Side-chain changes in an antibody Fv modelled against porphobilinogen deaminase

The site on porphobilinogen deaminase from Gammaproteobacteria posed a mixed chemical problem. A binder had to satisfy the backbone hydrogen-bonding groups of an exposed strand while accommodating the acidic, amide and hydrophobic side chains on the surrounding strands, loops and helix.

Target sequence: MDDQRVRALLAPLNHHETATRIFCERAMNNRLQGGCQVPIGSYSELQGDQIWLRALVGEPDGSKMVRGEITGPAIDGEALGTQLAEQLLADGAKEILDELYGNA

Starting Fv: VH: QVQLQESGPGLVKPSETLSVTCTVSGGEINSPINYWGWIRQPPGKGLEWIGSIDHSGKTDYNPSLKSRVTISVDTSKNQFSLKLSSVTAADTAVYYCARENHITIKTRGPRVTLFSDHWGQGTLVTVSS VL: DIQMTQSPSTLSASVGDSVTITCRASQSIYDDIAWYQQKPGKAPKLLIYKNKIYRSGVPSRFSGSGSGTEFTLTISSLQPDDFATYYCQQIEKLPVTFGQGTKLEIK

A model of the two together, with the target as the first chain:
């Protein structure tokens, strides 16, 4: 829903590269269902026709951290963001997020 | 658009060293986000991953070939190369170079997800007397 | 090493048919599969990676499915351009390994 408004707002100010990076990082963050209190970091770069996304999920005190990265065609950036989030969840980030949200 | 092209001698004698070089154009081999791989295909048969190298020279080799394989990179020429020692007729194959992308999770053991998004056209290397 | 067993080895079909190619992994690879198309005398071409990401330009009649140890590539409404050999590859763990291939032939 907000994707279409964000895409519209970015169009007149937008370099294609900035929108590609933003949507990749948003896809990753949305899949993790992160709130503003959750230490989720994401950072992407474009290099030619490719995107490099790096991310981490950690406990606020830094006691546990799960990190990962993914590379692939920039045109696939939203799918790559989602895929990195799913890998992080499978590899320990689900435990961290469940503890932070108080759910089981 | 990235392009890869293999080059090297098409004929190698048994017990000698097979050598193939891949020239990368339309992109930089010195990119920190890619691996550069070698895959081979014996005539009429399937594909075998040989190994990969990153821009810094870190290699991963198929254990089945590790004792005989060396992959190297020359960033100044935008090239990477394969050497396979002590060849036999079983090493006759089309040799492909490829650009590889990855998924890496640092909390897992030796798990690396690699897929090849661009391939060279391949070069046949025949091992024969 | 993770073994990929691909079936069938050869598949004959006509333009307009739908076909299914199966790959089985010797252990769970989650969704970490790639599919390649190879035409005679040419290099393999990546079609799908991570089971669900379609390379730009791949026709919508190509579909990947499955998870864990069993995966399929379905090609609906075959076109002349689709007659080729198809390979799956597990991309979860080194050494990355390929299935032995499925040759899709025109009948």
């Amino acid at each position: 829903m907000d994707d279409q408004r964000v895409r519209a707002l970015l169009a007149p100010l937008n370099h294609h590269e900035t929108a590609t990076r933003i949507f990749c990082e948003r896809a990753m963050n949305n899949r993790l269902q992160g709130g503003c209190q959750v230490p989720i970091g994401s950072y992407s770069e474009l290099q030619g026709d490719q995107i490099w996304l790096r991310a981490l999920v950690g406990e606020p005190d830094g006691s546990k951290m799960v990190r990962g990265e993914i590379t692939g065609p920039a045109i696939d950036g939203e799918a790559l963001g989602t895929q990195l989030a799913e890998q992080l969840l499978a590899d320990g980030a689900k435990e961290i997020l469940d503890e932070l949200y108080g759910n089981a | 658009q990235v392009q890869l092209q293999e080059s090297g001698p098409g004929l190698v004698k048994p017990s000698e060293t097979l050598s193939v070089t891949c020239t990368v154009s339309g992109g930089e081999i010195n990119s920190p986000i890619n691996y550069w791989g070698w895959i081979r295909q014996p005539p009429g048969k399937g594909l075998e991953w040989i190994g990969s190298i990153d821009h810094s020279g870190k290699t991963d080799y198929n254990p089945s070939l590790k004792s005989r394989v060396t992959i190297s990179v020359d960033t100044s020429k935008n090239q990477f190369s394969l050497k396979l020692s002590s060849v036999t007729a079983a090493d006759t194959a089309v040799y492909y170079c490829a650009r590889e992308n990855h998924i890496t999770i640092k909390t897992r053991g030796p798990r690396v997800t690699l897929f090849s998004d661009h391939w060279g056209q391949g070069t046949l290397v025949t091992v024969s007397s | 090493d993770i073994q990929m067993t691909q079936s069938p080895s050869t598949l004959s079909a006509s333009v307009g048919d739908s076909v299914t190619i199966t790959c089985r992994a010797s252990q769970s690879i989650y969704d970490d599969i790639a599919w390649y198309q190879q035409k005679p005398g040419k290099a393999p071409k990546l079609l799908i990676y991570k089971n669900k990401i379609y390379r730009s330009g791949v026709p919508s009649r190509f579909s990947g499915s499955g998870s864990g140890t069993e995966f399929t590539l379905t090609i609906s409404s075959l076109q002349p351009d689709d007659f080729a050999t198809y390979y799956c590859q597990q991309i979860e763990k080194l050494p990355v390994t390929f299935g032995q291939g499925t040759k899709l032939e025109i009948k």

All structures and outcomes described here came from computation, and none was measured in the laboratory. Each round was compared with the parent sequence, meaning the best design up to that point. Binder residues are marked VH or VL and numbered sequentially along each chain; unmarked residues belong to the target.

1. VH R108K and VH D117Y together left the modelled interface about as good as before, and neither was kept. In CDR-H3, VH Lys108 still lay against Asp91 but lacked the arginine's salt bridge. VH Tyr117 turned a marginal contact into packing against Pro73 and a hydrogen bond to Asp76, so a loss and a gain may have cancelled.

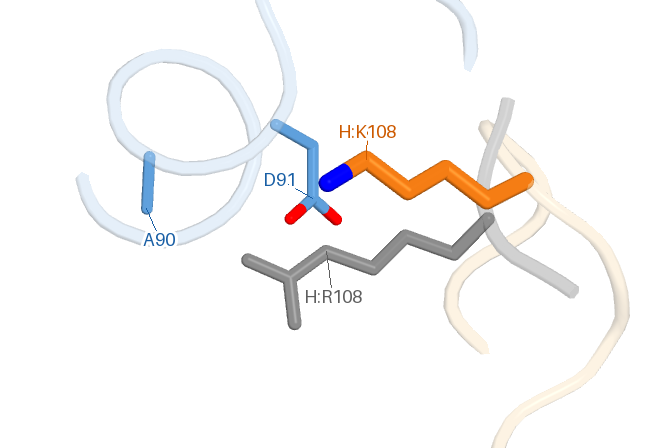
VH R108K beside Ala90 and Asp91, with the old side chain gray, the new one orange and target residues blue. Throughout, dashed lines are the polar contacts of just the one model drawn; the description keeps to bonds found in a majority of the models.

2. With VH N101H, H102R and T107Q, binding was about equally likely by the model, and the parent sequence stood. VH His101 kept the hydrogen bonds to Gln50 and Thr71 and added one to the Gly72 backbone. VH Arg102 retained backbone pairing with Thr71 but lost the packing against Glu69 and Thr71. VH Gln107 reached Val66 and the backbones of Met65 and Arg67, without net benefit.

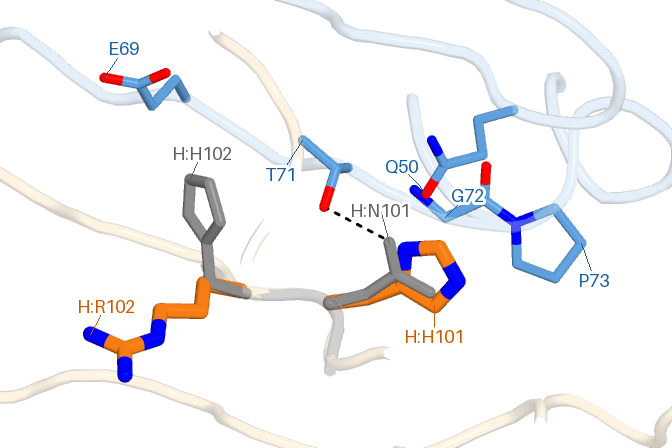
VH N101H and H102R with Gln50, Glu69, Thr71, Gly72 and Pro73.

3. VH F115L was expected to hurt and was dropped. This CDR-H3 phenylalanine had only grazed Thr71, and leucine made no lasting contact, while VH Thr107 gained one with Arg67. These contacts did not explain the result; the ring may have supported the loop's shape.

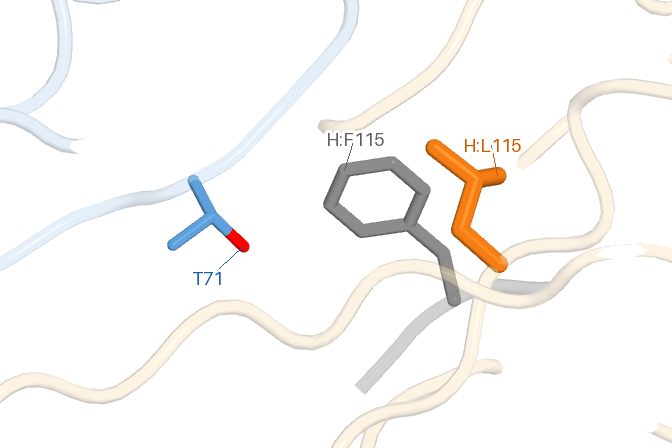
VH F115L near Thr71.

4. VL S56A made no appreciable difference in the model and was not retained. Serine and alanine at this CDR-L2 position both rested against Ile75, suggesting that the hydroxyl contributed little.

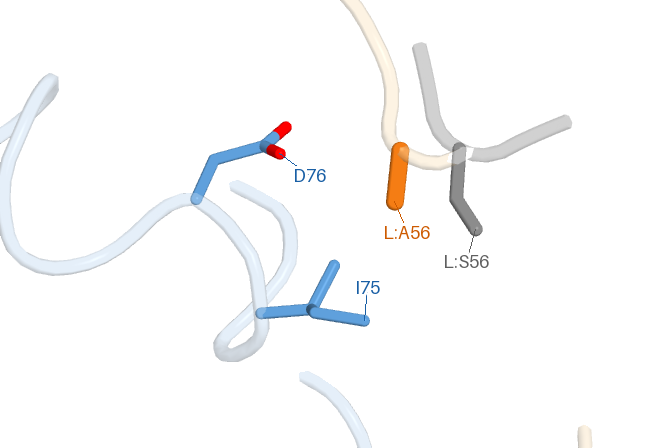
VL S56A beside Ile75 and Asp76.

5. VH K106E improved the modelled interface and entered the parent sequence. The CDR-H3 lysine had lain against Arg67, whereas glutamate kept only the backbone hydrogen bond to it. Removing a positive charge beside an arginine plausibly relieved repulsion. Elsewhere, VH Pro32 met Trp52, VH Asn101 bonded to the Gly72 backbone, and VH Arg111 formed a salt bridge with Asp91.

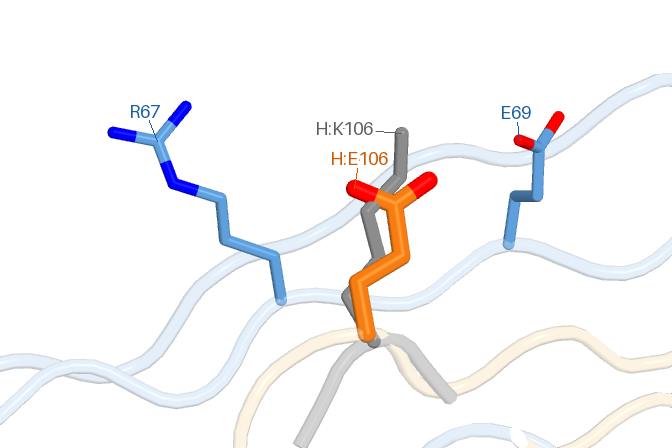
VH K106E with Arg67 and Glu69.

6. VH E106Y and VL Y30R made the design more likely to bind, by the model, and both were carried forward. VH Tyr106 preserved the backbone bond to Arg67, lay along Arg67, Gly68 and Glu69, and hydrogen-bonded to Glu69. A neutral ring could plausibly cover this strand without repelling either charge. In CDR-L1, VL Arg30 formed a salt bridge with Asp91 where tyrosine had made no stable contact. VH Thr107 lost its contact with Val66. The gain could not be assigned to either change alone.

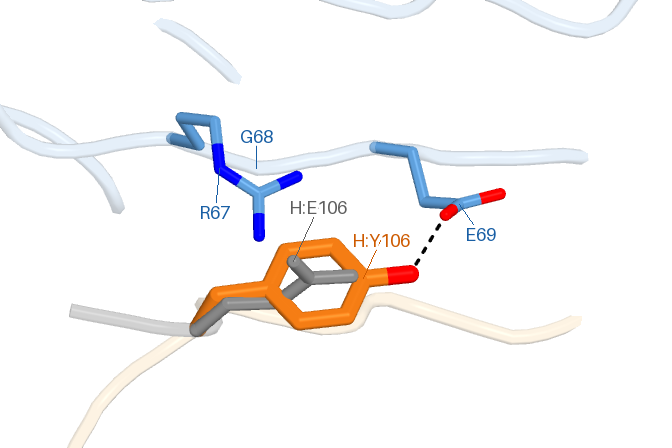
VH E106Y with Arg67, Gly68 and Glu69.

7. VH D117S was expected neither to help nor to hurt, and was set aside. The aspartate had only brushed Pro73, and serine had no persistent partner. VH Asn101 lost its bond to the Gly72 backbone at no evident cost.

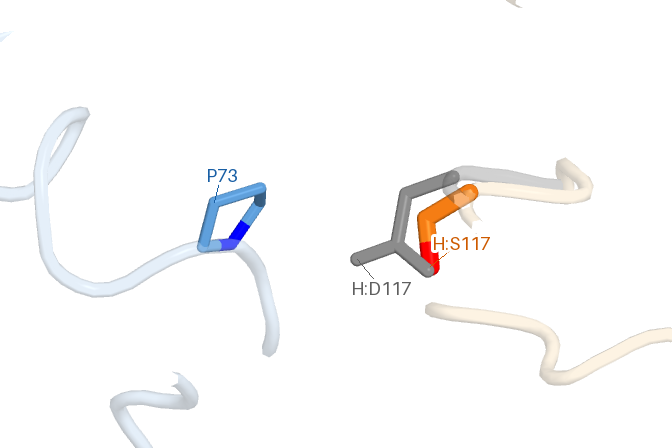
VH D117S near Pro73.

8. After VH I33F, H102F and T104R, the modelled interface improved, and all three joined the parent sequence. In CDR-H1, VH Phe33 kept the isoleucine's contacts with Gln47, Gln50 and Trp52, extended to Glu45, Leu46 and Ile51, and exchanged packing against Thr71 for a hydrogen bond from its own backbone. VH Phe102 reproduced the histidine's contacts. VH Arg104 added a salt bridge to its backbone pairing with Glu69, while VH Ile105 lost contact with Leu88. Broader coverage of the sheet and charge pairing were both plausible causes, but the round did not separate them.

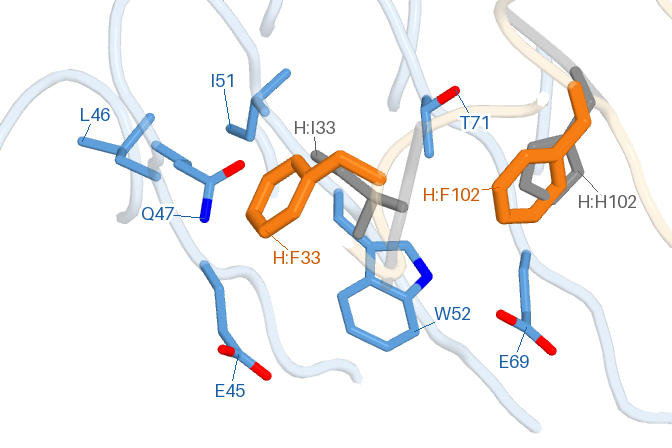
VH I33F and H102F with Glu45, Leu46, Gln47, Ile51, Trp52, Glu69 and Thr71.

9. VH T107S with VL Y54R and R55Y left the predicted likelihood of binding about level, so none was adopted. VH Ser107 stayed against Asp91, bonded to its backbone and reached Val66. VL position 54 remained at the fringe of Asp76, and VL position 55 still met Pro73. VH Phe102 gained contact with Trp52, but packing was lost between VH Asn101 and Gly72 and between VL Ile53 and Gln83.

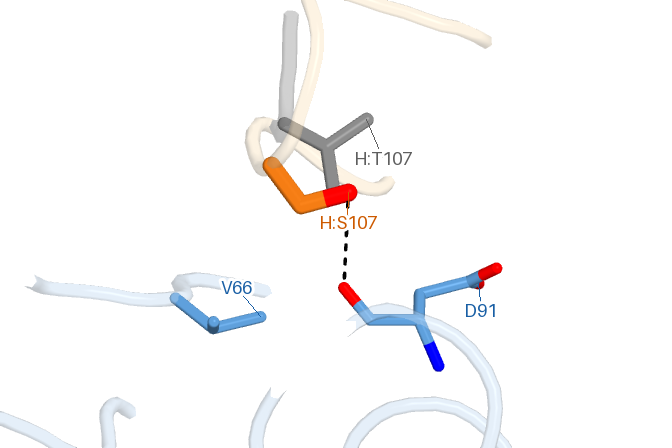
VH T107S with Val66 and Asp91.

10. VH R99H and F102L caused the modelled interface to deteriorate sharply and were rejected. VH Arg99 had formed a salt bridge with Asp49 and lain against Gln50; the shorter, largely neutral histidine lost the bridge and scarcely reached Gln50. VH Leu102 kept its backbone bonds to Thr71 but no longer packed against it. Hydrogen bonds from VH Phe33 to Thr71 and VH Asn34 to Gln50 also disappeared, although VH Ile105 regained Leu88. The lost salt bridge was a likely contributor, but was not tested alone.

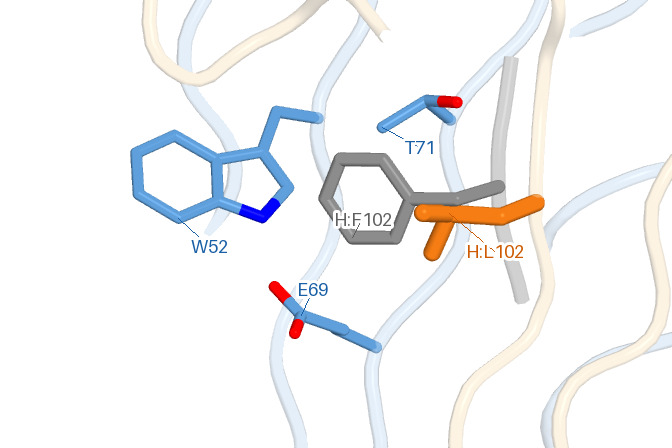
VH F102L with Trp52, Glu69 and Thr71.

11. VH I103H made binding less likely, by the model, and the isoleucine stayed. Histidine kept the contact with Ile70 and also touched Gln87, but VL Lys50 lost its hydrogen bond to that glutamine. The VH Asn34 bond to Gln50 and the VL Ile53 contact with Gln83 went too. A polar ring probably fitted poorly beside the hydrophobic Ile70, between strand and helix.

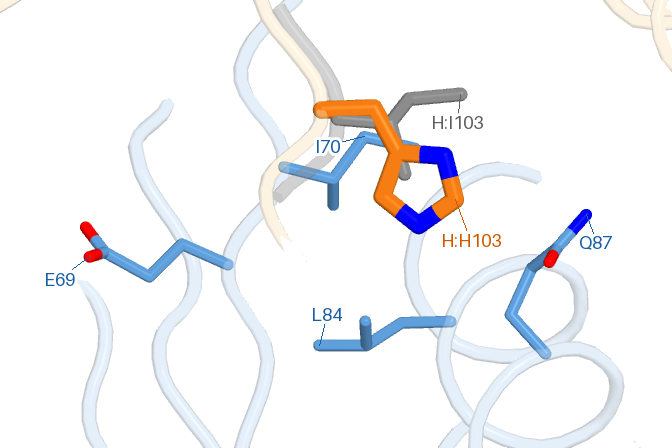
VH I103H among Glu69, Ile70, Leu84 and Gln87.

12. VH P32K, VH K58R and VL R55Y were jointly neutral in the model and were not kept. VH Lys32 met Trp52 as proline had, and VL Tyr55 took over the arginine's contact with Pro73. VH position 58, in CDR-H2, engaged the target with neither side chain.

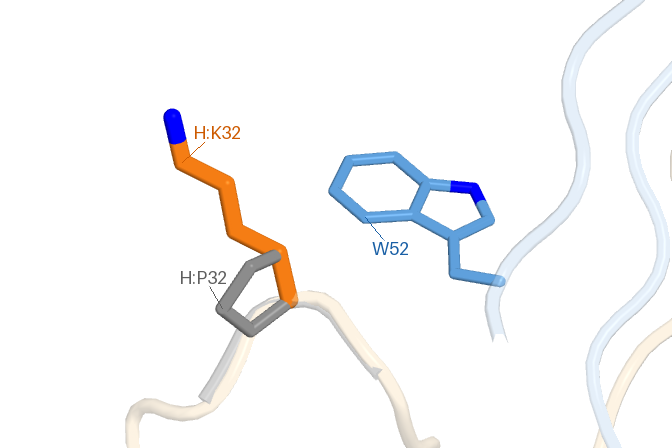
VH P32K beside Trp52.

13. VL K93G left the modelled interface essentially unchanged, and the parent sequence was retained. Neither lysine nor glycine at this CDR-L3 position made sustained contact with the target.

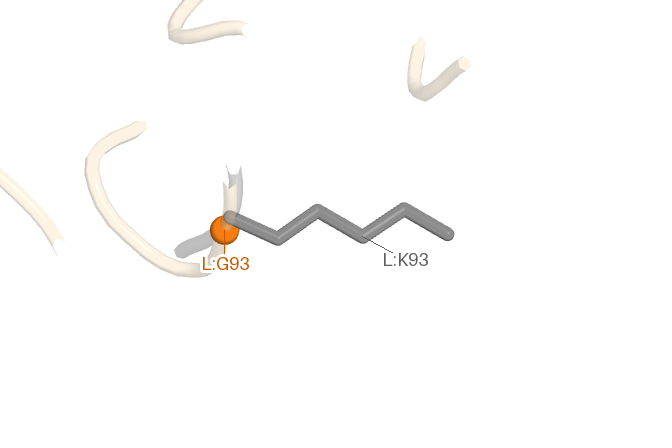
VL K93G, with no target residue close enough to be drawn.

14. VH P32K alone had no clear predicted effect and was not adopted. The contact with Trp52 survived, and VH Phe102 also reached that residue. The rigid proline ring therefore seemed dispensable.

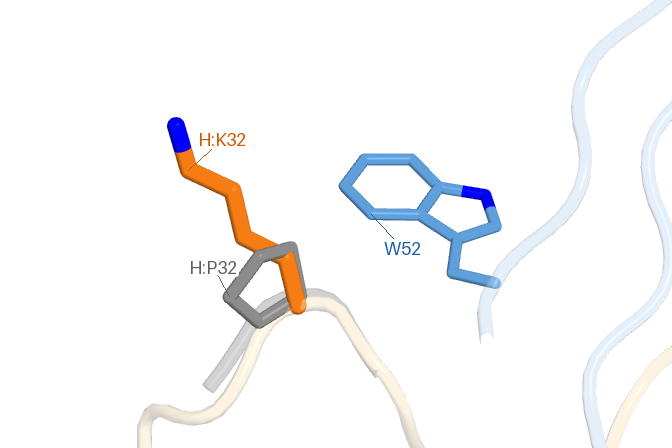
VH P32K with Trp52.

15. A design carrying VH E28S and VL R55Y was about as likely to bind as the parent sequence, by the model, and did not replace it. VH position 28, in CDR-H1, had no regular partner before or after. VL Tyr55 preserved the Pro73 contact, and VH Phe102 again gained Trp52.

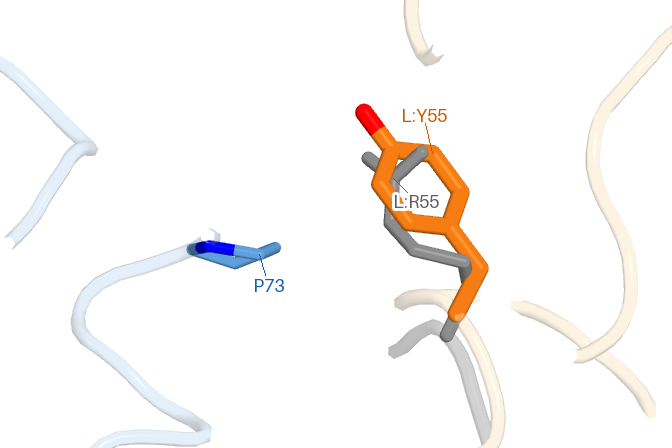
VL R55Y beside Pro73.

16. VH P32G, F102M and F115P were expected to hurt greatly and were discarded. VH Gly32 lost Trp52, VH Met102 kept its backbone bonds but stopped packing against Thr71, and VH Pro115 lost the faint contact with that threonine. VH Ser31 no longer bonded to Gln47, and VH Phe33 withdrew from Leu46 and Gln50, although VH Arg108 gained contact with Asp91. A flexible glycine and a restrictive proline may have disturbed both loops, but their shares of the loss, and that of methionine, were unresolved.

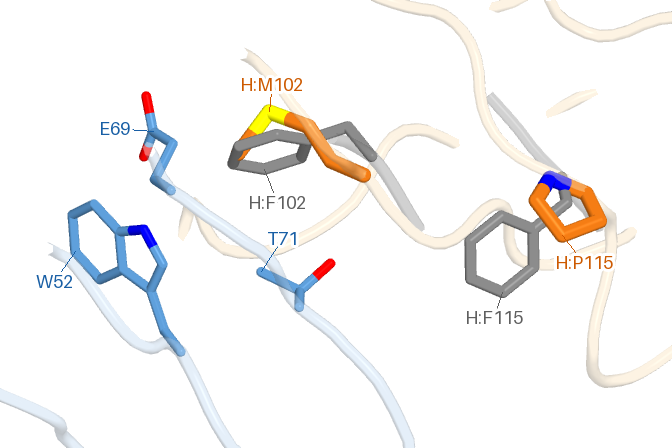
VH F102M and F115P with Trp52, Glu69 and Thr71.

17. With VL R55Y alone, the modelled interface neither improved nor deteriorated, and arginine was retained. Both side chains lay against Pro73, suggesting that this contact did not depend on charge. VL Ile53 lost Gln83 without apparent penalty.

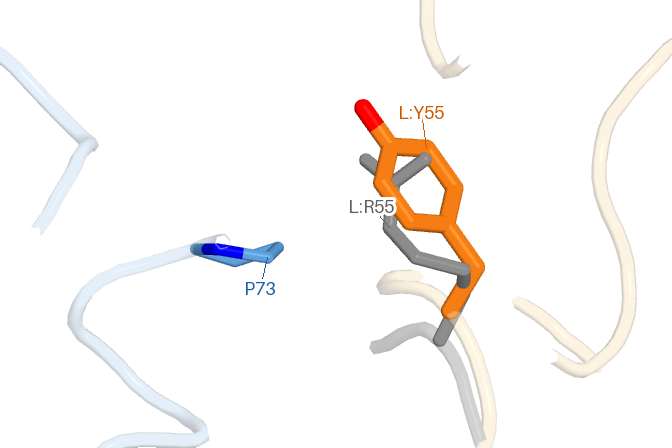
VL R55Y with Pro73.

18. VH R104K left predicted binding about the same and was not carried forward. Lysine kept the backbone bond to Glu69 and lay against it without the salt bridge, while VH Asn34 lost its bond to Gln50. That bridge thus appeared inessential, although a positive charge nearby may still have mattered.

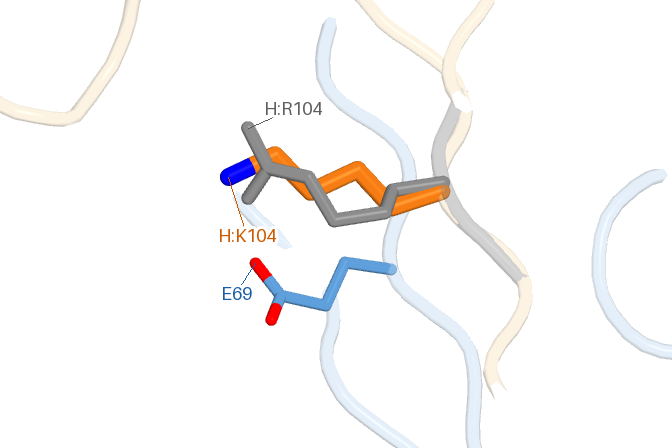
VH R104K beside Glu69.

The best design emerged from round 8 and differed from the start by VH I33F, H102F, T104R and K106Y and by VL Y30R. By the model it was far more likely to bind than the starting Fv, and its interface was predicted with confidence.

Final Fv: VH: QVQLQESGPGLVKPSETLSVTCTVSGGEINSPFNYWGWIRQPPGKGLEWIGSIDHSGKTDYNPSLKSRVTISVDTSKNQFSLKLSSVTAADTAVYYCARENFIRIYTRGPRVTLFSDHWGQGTLVTVSS VL: DIQMTQSPSTLSASVGDSVTITCRASQSIRDDIAWYQQKPGKAPKLLIYKNKIYRSGVPSRFSGSGSGTEFTLTISSLQPDDFATYYCQQIEKLPVTFGQGTKLEIK

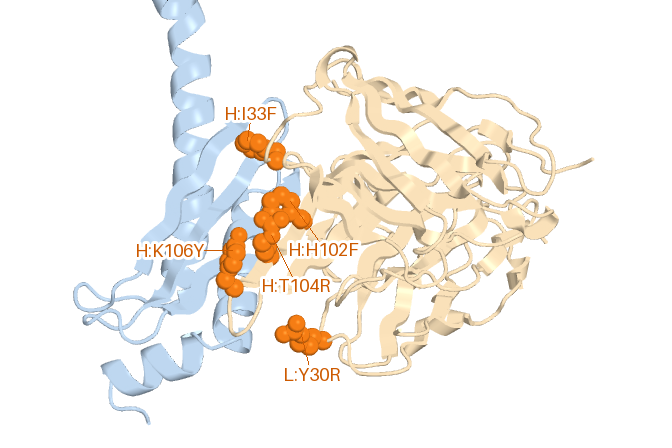
The whole final complex, with the target pale blue, the binder pale orange and side chains that differ from the start as orange spheres.

Overall, the predictions favored a CDR-H3 whose backbone paired with Thr71, Glu69 and Arg67 through VH positions 102, 104 and 106. Along it they favored a hydrophobic VH Ile103 against Ile70 and a residue other than lysine beside Arg67, with tyrosine at VH 106 in the best design. Changes made in combination supported aromatic rings at VH 33 and 102, arginine or lysine at VH 104, and arginines at VH 99 and VL 30 facing Asp49 and Asp91. VL Tyr49, Lys50 and Ile53 covered the helix and adjoining loop but were never varied, while VL positions 55, 56 and 93 tolerated the changes tried. The predictions disfavored histidine at VH 103, replacement of VH Phe115 despite its slight contact, and the combinations that put a non-aromatic residue at VH 102 together with loss of VH Arg99 or with glycine at VH 32 and proline at VH 115.